A tryptophan on a beta strand offers its broad indole ring to anything that approaches this site on the target, a seed-plant (S)-ureidoglycine aminohydrolase cupin domain-containing protein. The binder is a nanobody. Every structure and binding verdict here comes from computation rather than experiment.

Target: MASSSSSASTSGSLRITVEKNPPESRLSQLGIKSWPKWGCSPGTYPLKFDAEETCYMVRGKVKAYTKGSSEFVEFGAGDLVIIPKGMSCTWEVSVAVDKYYKFDQSSP

Starting nanobody: EVQLVESGGGVVQPGGSLRLSCAASGFTFSDDNMYWYRQAAGIERELIATITIFGNTLYVDSVKGRFTISRDNSENTMYLQMNSLRAEDTGLYYCARQPITYQSKYYWGQGTLVTVSS

Predicted structure:
């Protein structure tokens, strides 16, 4: 698992942000129960995010590898995850994913 | 080529029922999470129901108990059974898919119009 401190300097790199087990009040404030749901089976998936996605993992276990890197971010059930616009990564899913998600769909 | 074609819309009285269909082609239907959205005049499209690849369903509160989403993977078709229709259900109904590889992009049908009026 990778986590960022607020003092870390990152020069233009895209980063997946993971908030472990946020309190229910935060989830309610975000309104996650009105978001669409998404699921996938265990497997390896190349993914592209054309808009920033915020998701809450109801179920799953994922290692997300940024394109061109052997480093990964790990997240799973109970985690709130933010994937930045423009991210290309590979998700290695070891437990089937069930998530609420929201992305910025700015135009048709 | 991905195609989503909605059908089953029409004019119905309050309290009536309609069944919408979404015929899908050009992708492996059973591998994709599927959605119904609707759009009333002057409002952004709103999610109304989800059905995942596992068959799990979710409904927004305004339609719970009245609408039922389902899928038939052997026919590449998703359905929305709408019962106890109200005037506020009037709008253009879209089916949508989110491909696994393009997480922040939906593919949309052309929509089917539902009008609930007395």

Numbering runs sequentially along each chain, not by an antibody scheme. Mutations are always in the binder, and each variant is made from the parent, the best design so far.

What do N33D, L58I and S104T do together? In the parent, Asn33 hydrogen-bonds to the backbone of target Gly39, Leu58 rests against target Lys37 and Tyr100, and Ser104 bonds to the backbone of target Ala51. Predicted affinity falls sharply. The variant has no reliable modelled position, so contacts cannot identify the cause.

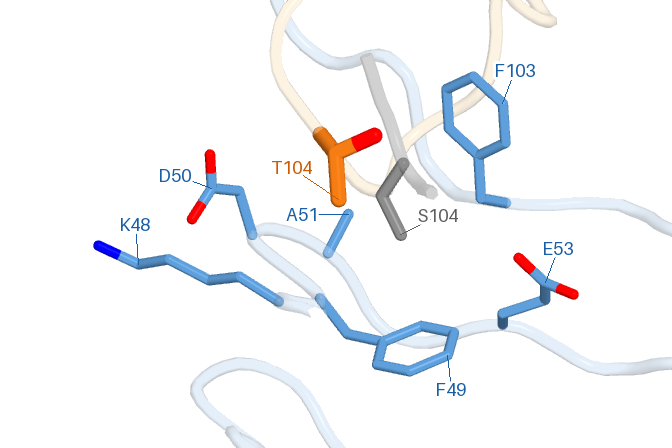
S104T is overlaid on the parent's pose near target Asp50 and Ala51, with the old side chain gray, the new one orange and target residues blue. Dashes in these pictures mark polar contacts in a single prediction; the discussion ignores those that don't recur across predictions.

How does Q98D fare, replacing a CDR3 glutamine that hydrogen-bonds to target Tyr101? It comes out far behind in the prediction. Its placement is uncertain, but the new carboxylate may be repelled by nearby target Glu53.

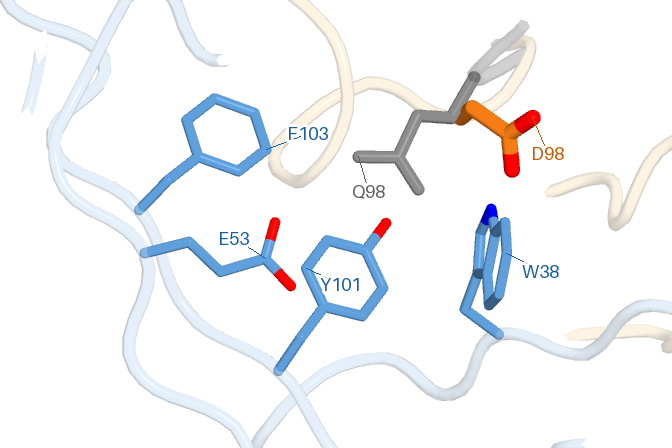
Q98D is overlaid near target Trp38, Glu53 and Tyr101.

What if two aromatics change, through F54K and Y106H? Phe54 in CDR2 covers target Gly39, Cys40 and Ala96, while Tyr106 in CDR3 bonds to target Tyr101 and leans on Phe103. The pair is predicted to weaken binding greatly. No dependable complex emerges, though lost ring packing is a plausible cost.

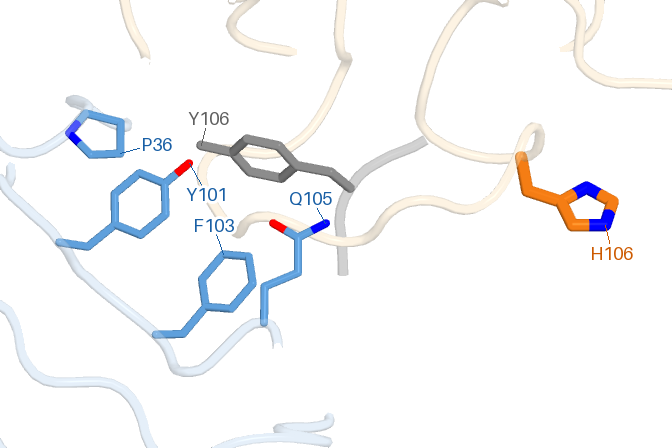
Y106H is overlaid near target Tyr101 and Phe103.

What follows from T52S, Q98S and S104R, at positions touching target Lys37, Tyr101 and Ala51 respectively? Predicted affinity is much lower, and the binding geometry is unresolved. The serines may leave gaps, or arginine may crowd the target loop.

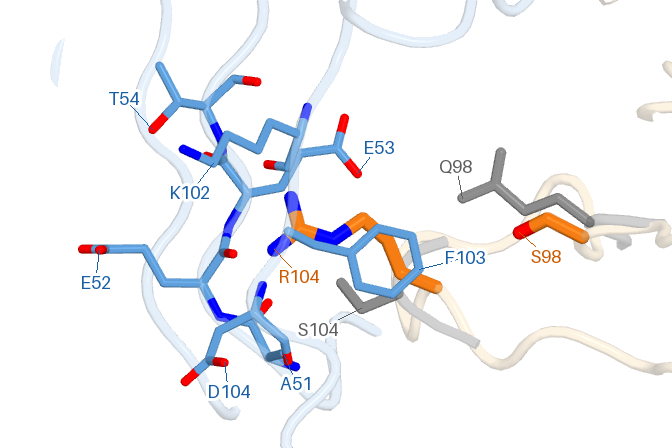
S104R and Q98S are overlaid near target Ala51, Glu53 and Phe103.

And N33D with Y35L and S104G? All three original side chains bond to target backbone, at Gly39, Lys37 and Ala51, and binder Tyr35 also bonds to target Tyr101. This variant is expected to be a far weaker binder. It cannot be placed confidently, but leucine and glycine lack the hydroxyls their predecessors use, which may contribute.

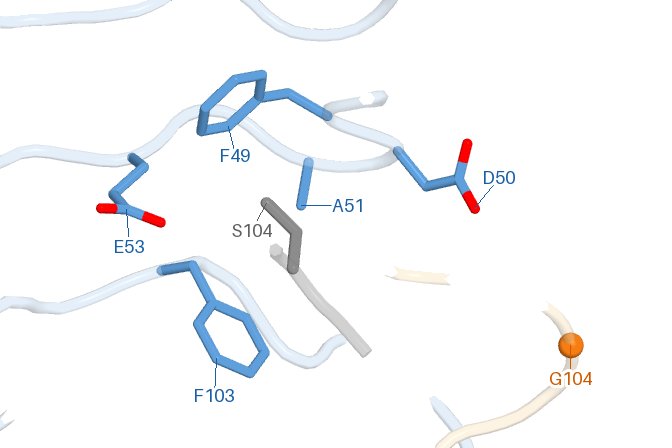
S104G is overlaid near target Asp50 and Ala51.

How does CDR3 respond to Q103N, S104I and K105I? Gln103 lies against target Trp38, Leu47 and Phe49, Ser104 holds target Ala51, and Lys105 grazes target Phe103. Predicted affinity falls. Without a trustworthy pose, shorter reach at 103 and the missing hydroxyl at 104 are only possible explanations.

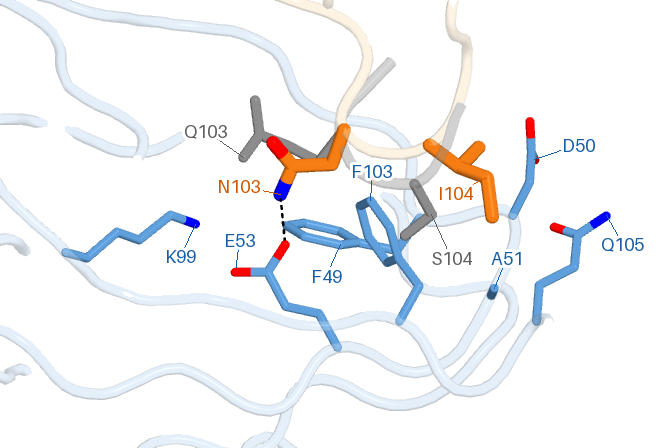
Q103N and S104I appear beside target Phe49, Ala51 and Lys99.

What about Q98K, placing lysine where glutamine bonds to target Tyr101? Predicted affinity rises sharply, and this variant becomes the parent. Lys98 lies against target Trp38 and Tyr101 and forms a salt bridge with Glu53. Charge complementarity would explain both this result and the opposite one with aspartate.

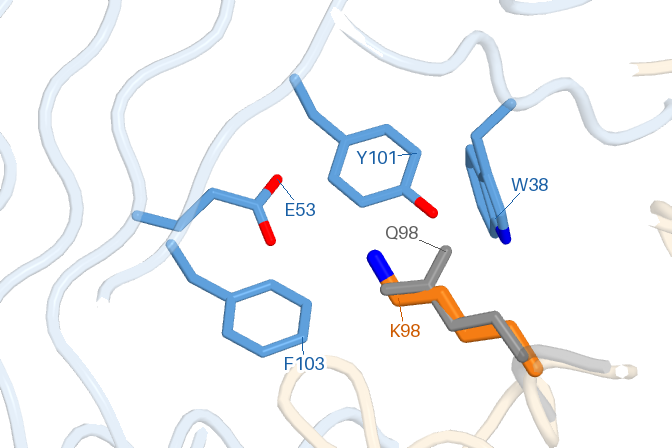
Q98K appears among target Trp38, Glu53 and Tyr101.

What happens with S104D, given that this parent's serine bonds to the backbones of target Asp50 and Ala51? The variant comes out behind in the prediction. Aspartate keeps the packing but loses both bonds and sits close to target Asp50, which probably repels it.

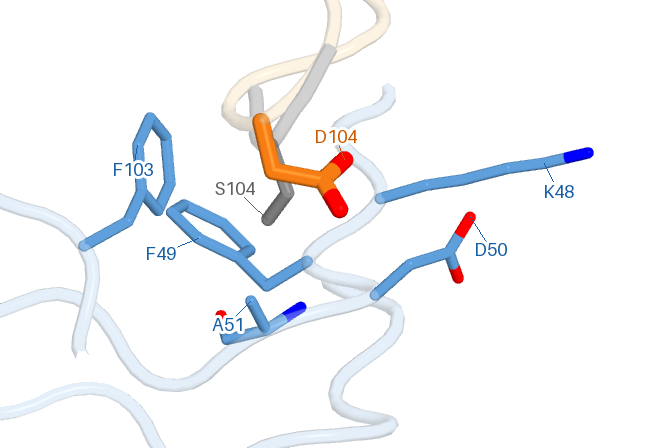
S104D appears beside target Asp50, Ala51 and Phe103.

How does N33I compare, where the CDR1 asparagine touches target Trp38 and bonds to Gly39? It is predicted to weaken binding severely. No convincing pose is found, and a likely reason is that isoleucine's side chain cannot hydrogen-bond.

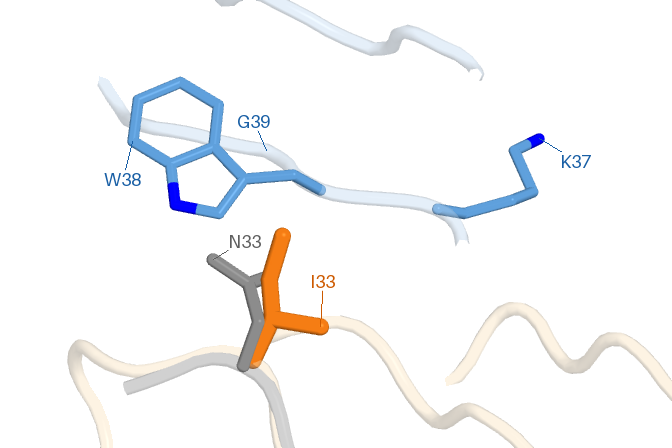
N33I is overlaid near target Trp38 and Gly39.

What does Q103I do? Besides its packing, the glutamine bonds to target Lys99 and pairs backbone to backbone with target Lys48. Predicted affinity is far lower. Isoleucine still touches target Trp38, Leu47 and Phe49, but both bonds disappear, as do those from binder Thr101 to target Lys48 and binder Ser104 to target Ala51. The branched side chain seems to disturb how the loop lies.

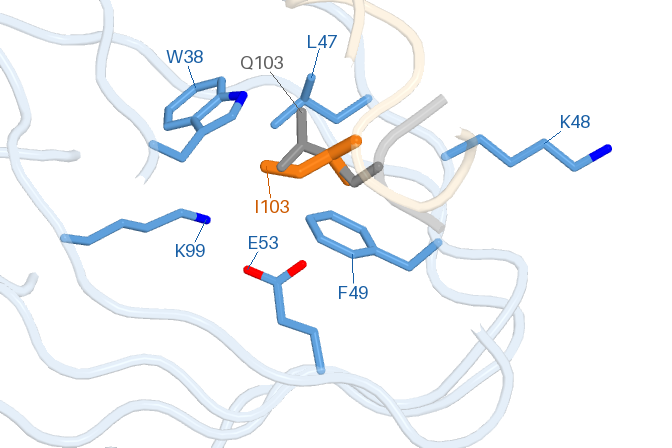
Q103I appears among target Trp38, Lys48 and Lys99.

What if each CDR takes a mutation, with N33A, I53F and T101I? Asn33 bonds to target Gly39, Ile53 covers target Gly39 and Cys40, and Thr101 pairs with the backbone of target Lys48. The variant comes out far behind in the prediction. Ile101 keeps the pairing, but Ala33 and Phe53 only brush the target, and binder Tyr35 loses packing. That points toward CDR1 and CDR2 without isolating a mutation.

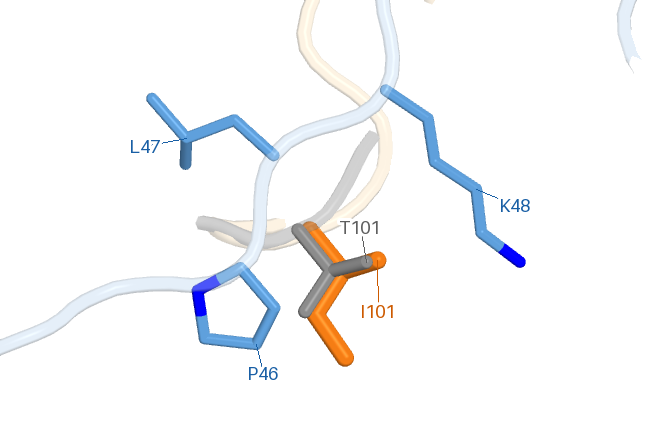
T101I appears beside target Pro46, Leu47 and Lys48.

What is the effect of I100V, trimming a CDR3 side chain that touches target Trp38 and Tyr45? Predicted affinity is essentially unchanged, and the parent stays. Valine keeps only the Tyr45 contact, a loss perhaps offset by a new bond from binder Asn56 to target Asp98.

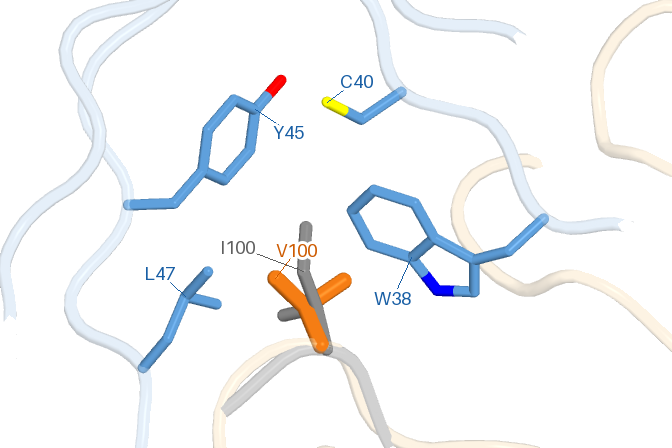
I100V appears near target Trp38 and Tyr45.

How does N33Y fare, putting a ring where asparagine bonds to target Gly39? Predicted affinity falls steeply. Tyrosine reaches target Lys37 and bonds to Asp98, but the Gly39 bond vanishes, and binder Tyr35 and Thr50 lose packing. Its bulk probably displaces these neighbours.

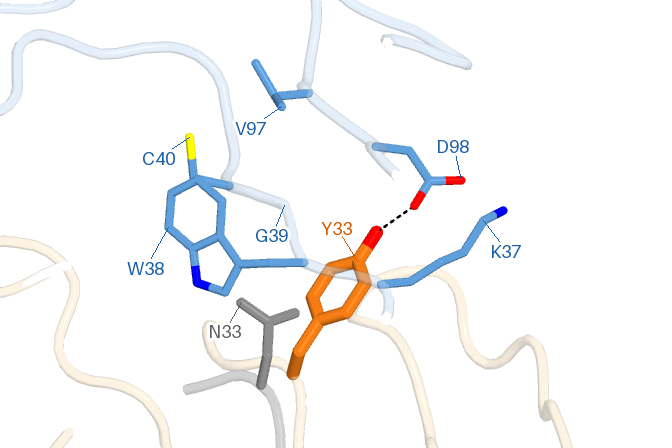
N33Y appears beside target Lys37, Gly39 and Asp98.

What comes of adding three acids through N56D, L58D and Y102E? In CDR2, Asn56 skims target Asp98 and Leu58 meets target Lys37 and Tyr100, while in CDR3 Tyr102 rests on target Lys48. The set is predicted to strengthen binding, and all three carry forward. Asp58 touches target Lys37 and Glu102 just reaches target Lys48, although Asp56 sits near the like-charged target Asp98. Attraction to the lysines may outweigh that repulsion, but the contributions cannot be separated.

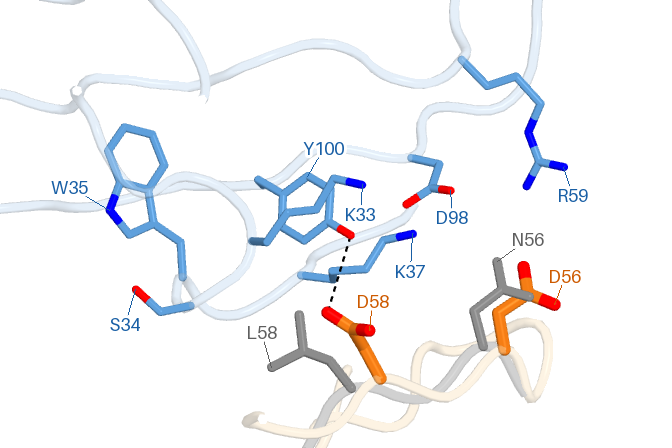
L58D and N56D appear near target Lys37, Asp98 and Tyr100.

What about I53L and I100M, replacing one isoleucine on target Gly39 and Cys40 and another on target Trp38 and Tyr45? The variant comes out ahead in the prediction and becomes the parent. Leu53 keeps the same partners, while Met100 adds target Leu47. Fuller hydrophobic packing may be the reason, though neither mutation is tested alone. The gain comes despite binder Gln103 losing its bond to target Lys99.

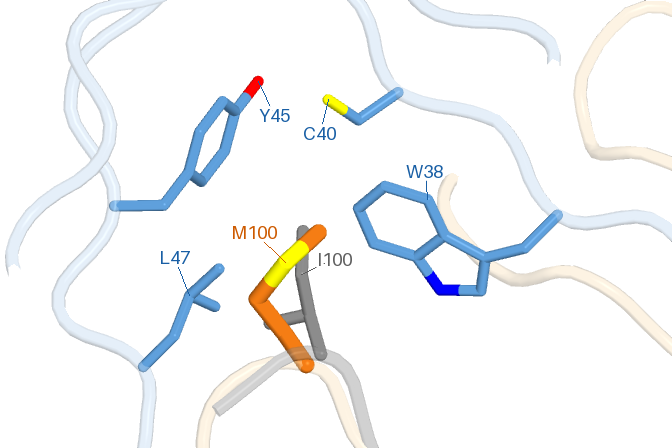
I100M appears among target Trp38, Tyr45 and Leu47.

How does S104Y compare with the serine that holds the backbones of target Asp50 and Ala51? It is expected to be a much weaker binder. Tyrosine touches target Asp50 and Phe103 but makes neither bond, presumably because its hydroxyl extends too far.

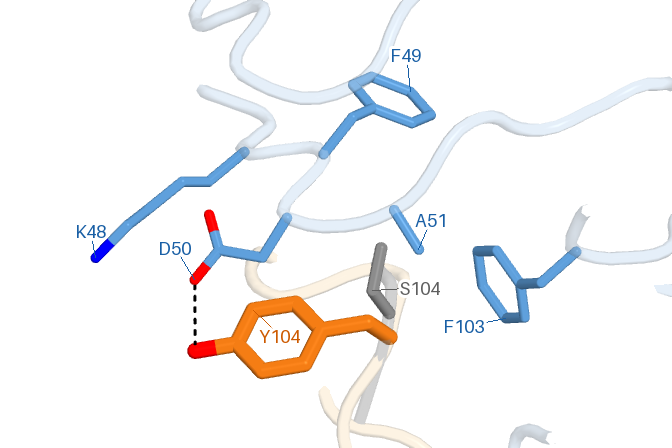
S104Y appears beside target Asp50, Ala51 and Phe103.

What results from F54V, Q103R and S104H? Phe54 covers target Cys40 and Ala96, Gln103 pairs with target Lys48, and Ser104 bonds to target Asp50 and Ala51. Predicted affinity is far lower. Valine makes only glancing contacts, and histidine retains one of serine's bonds. Arginine gains a salt bridge to target Glu53 but approaches the positive Lys99, and the backbone pairing with target Lys48 is lost. These losses probably outweigh the bridge.

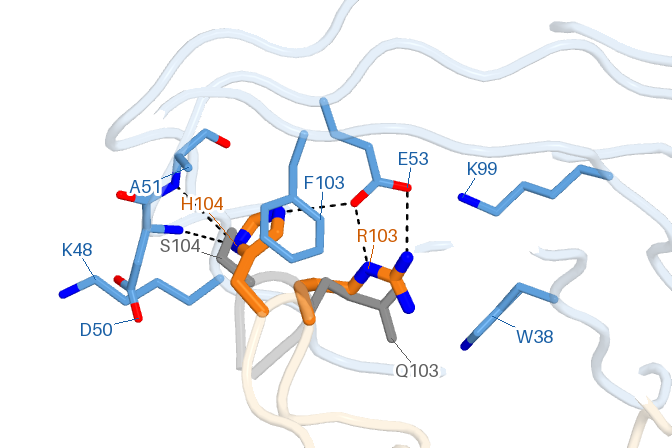
Q103R and S104H appear near target Lys48, Ala51, Glu53 and Lys99.

The best design overall carries I53L, N56D, L58D, Q98K, I100M and Y102E, and its predicted affinity is far higher than that of the start, with a confidently modelled interface.

Final nanobody: EVQLVESGGGVVQPGGSLRLSCAASGFTFSDDNMYWYRQAAGIERELIATITLFGDTDYVDSVKGRFTISRDNSENTMYLQMNSLRAEDTGLYYCARKPMTEQSKYYWGQGTLVTVSS

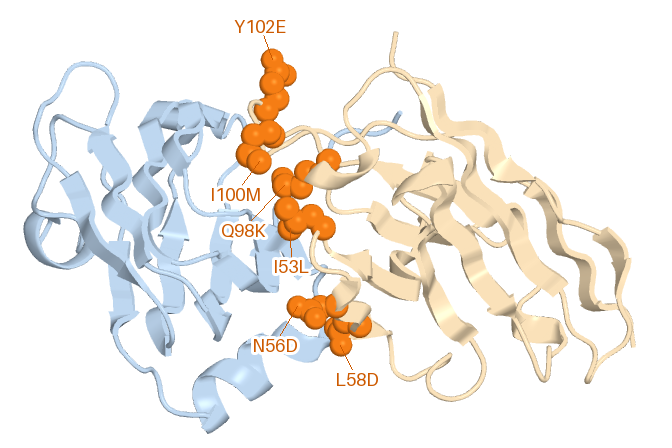
The final complex shows the target in pale blue, the binder in pale orange and side chains that differ from the start as orange spheres.

The predictions favor a binder that surrounds target Trp38 while hydrogen-bonding to nearby backbone. On the binder, that means Asn33 for target Gly39, a small Ser104 for target Asp50 and Ala51, and Gln103 in a loop whose backbone pairs with target Lys48. Lysine at binder position 98 gives the clearest single predicted gain, plausibly because target Glu53 is near, although the final model retains only its packing on Trp38 and Tyr101.

With less certainty, since they change only in groups, the predictions favor aromatics at binder positions 35, 54 and 106, leucine and methionine at 53 and 100, and acids near the target's lysines. They disfavor aspartate at 98, bulk or negative charge at 104, and replacements at 33 or 103 that sacrifice bonds to the target's backbone, even when other contacts appear in return.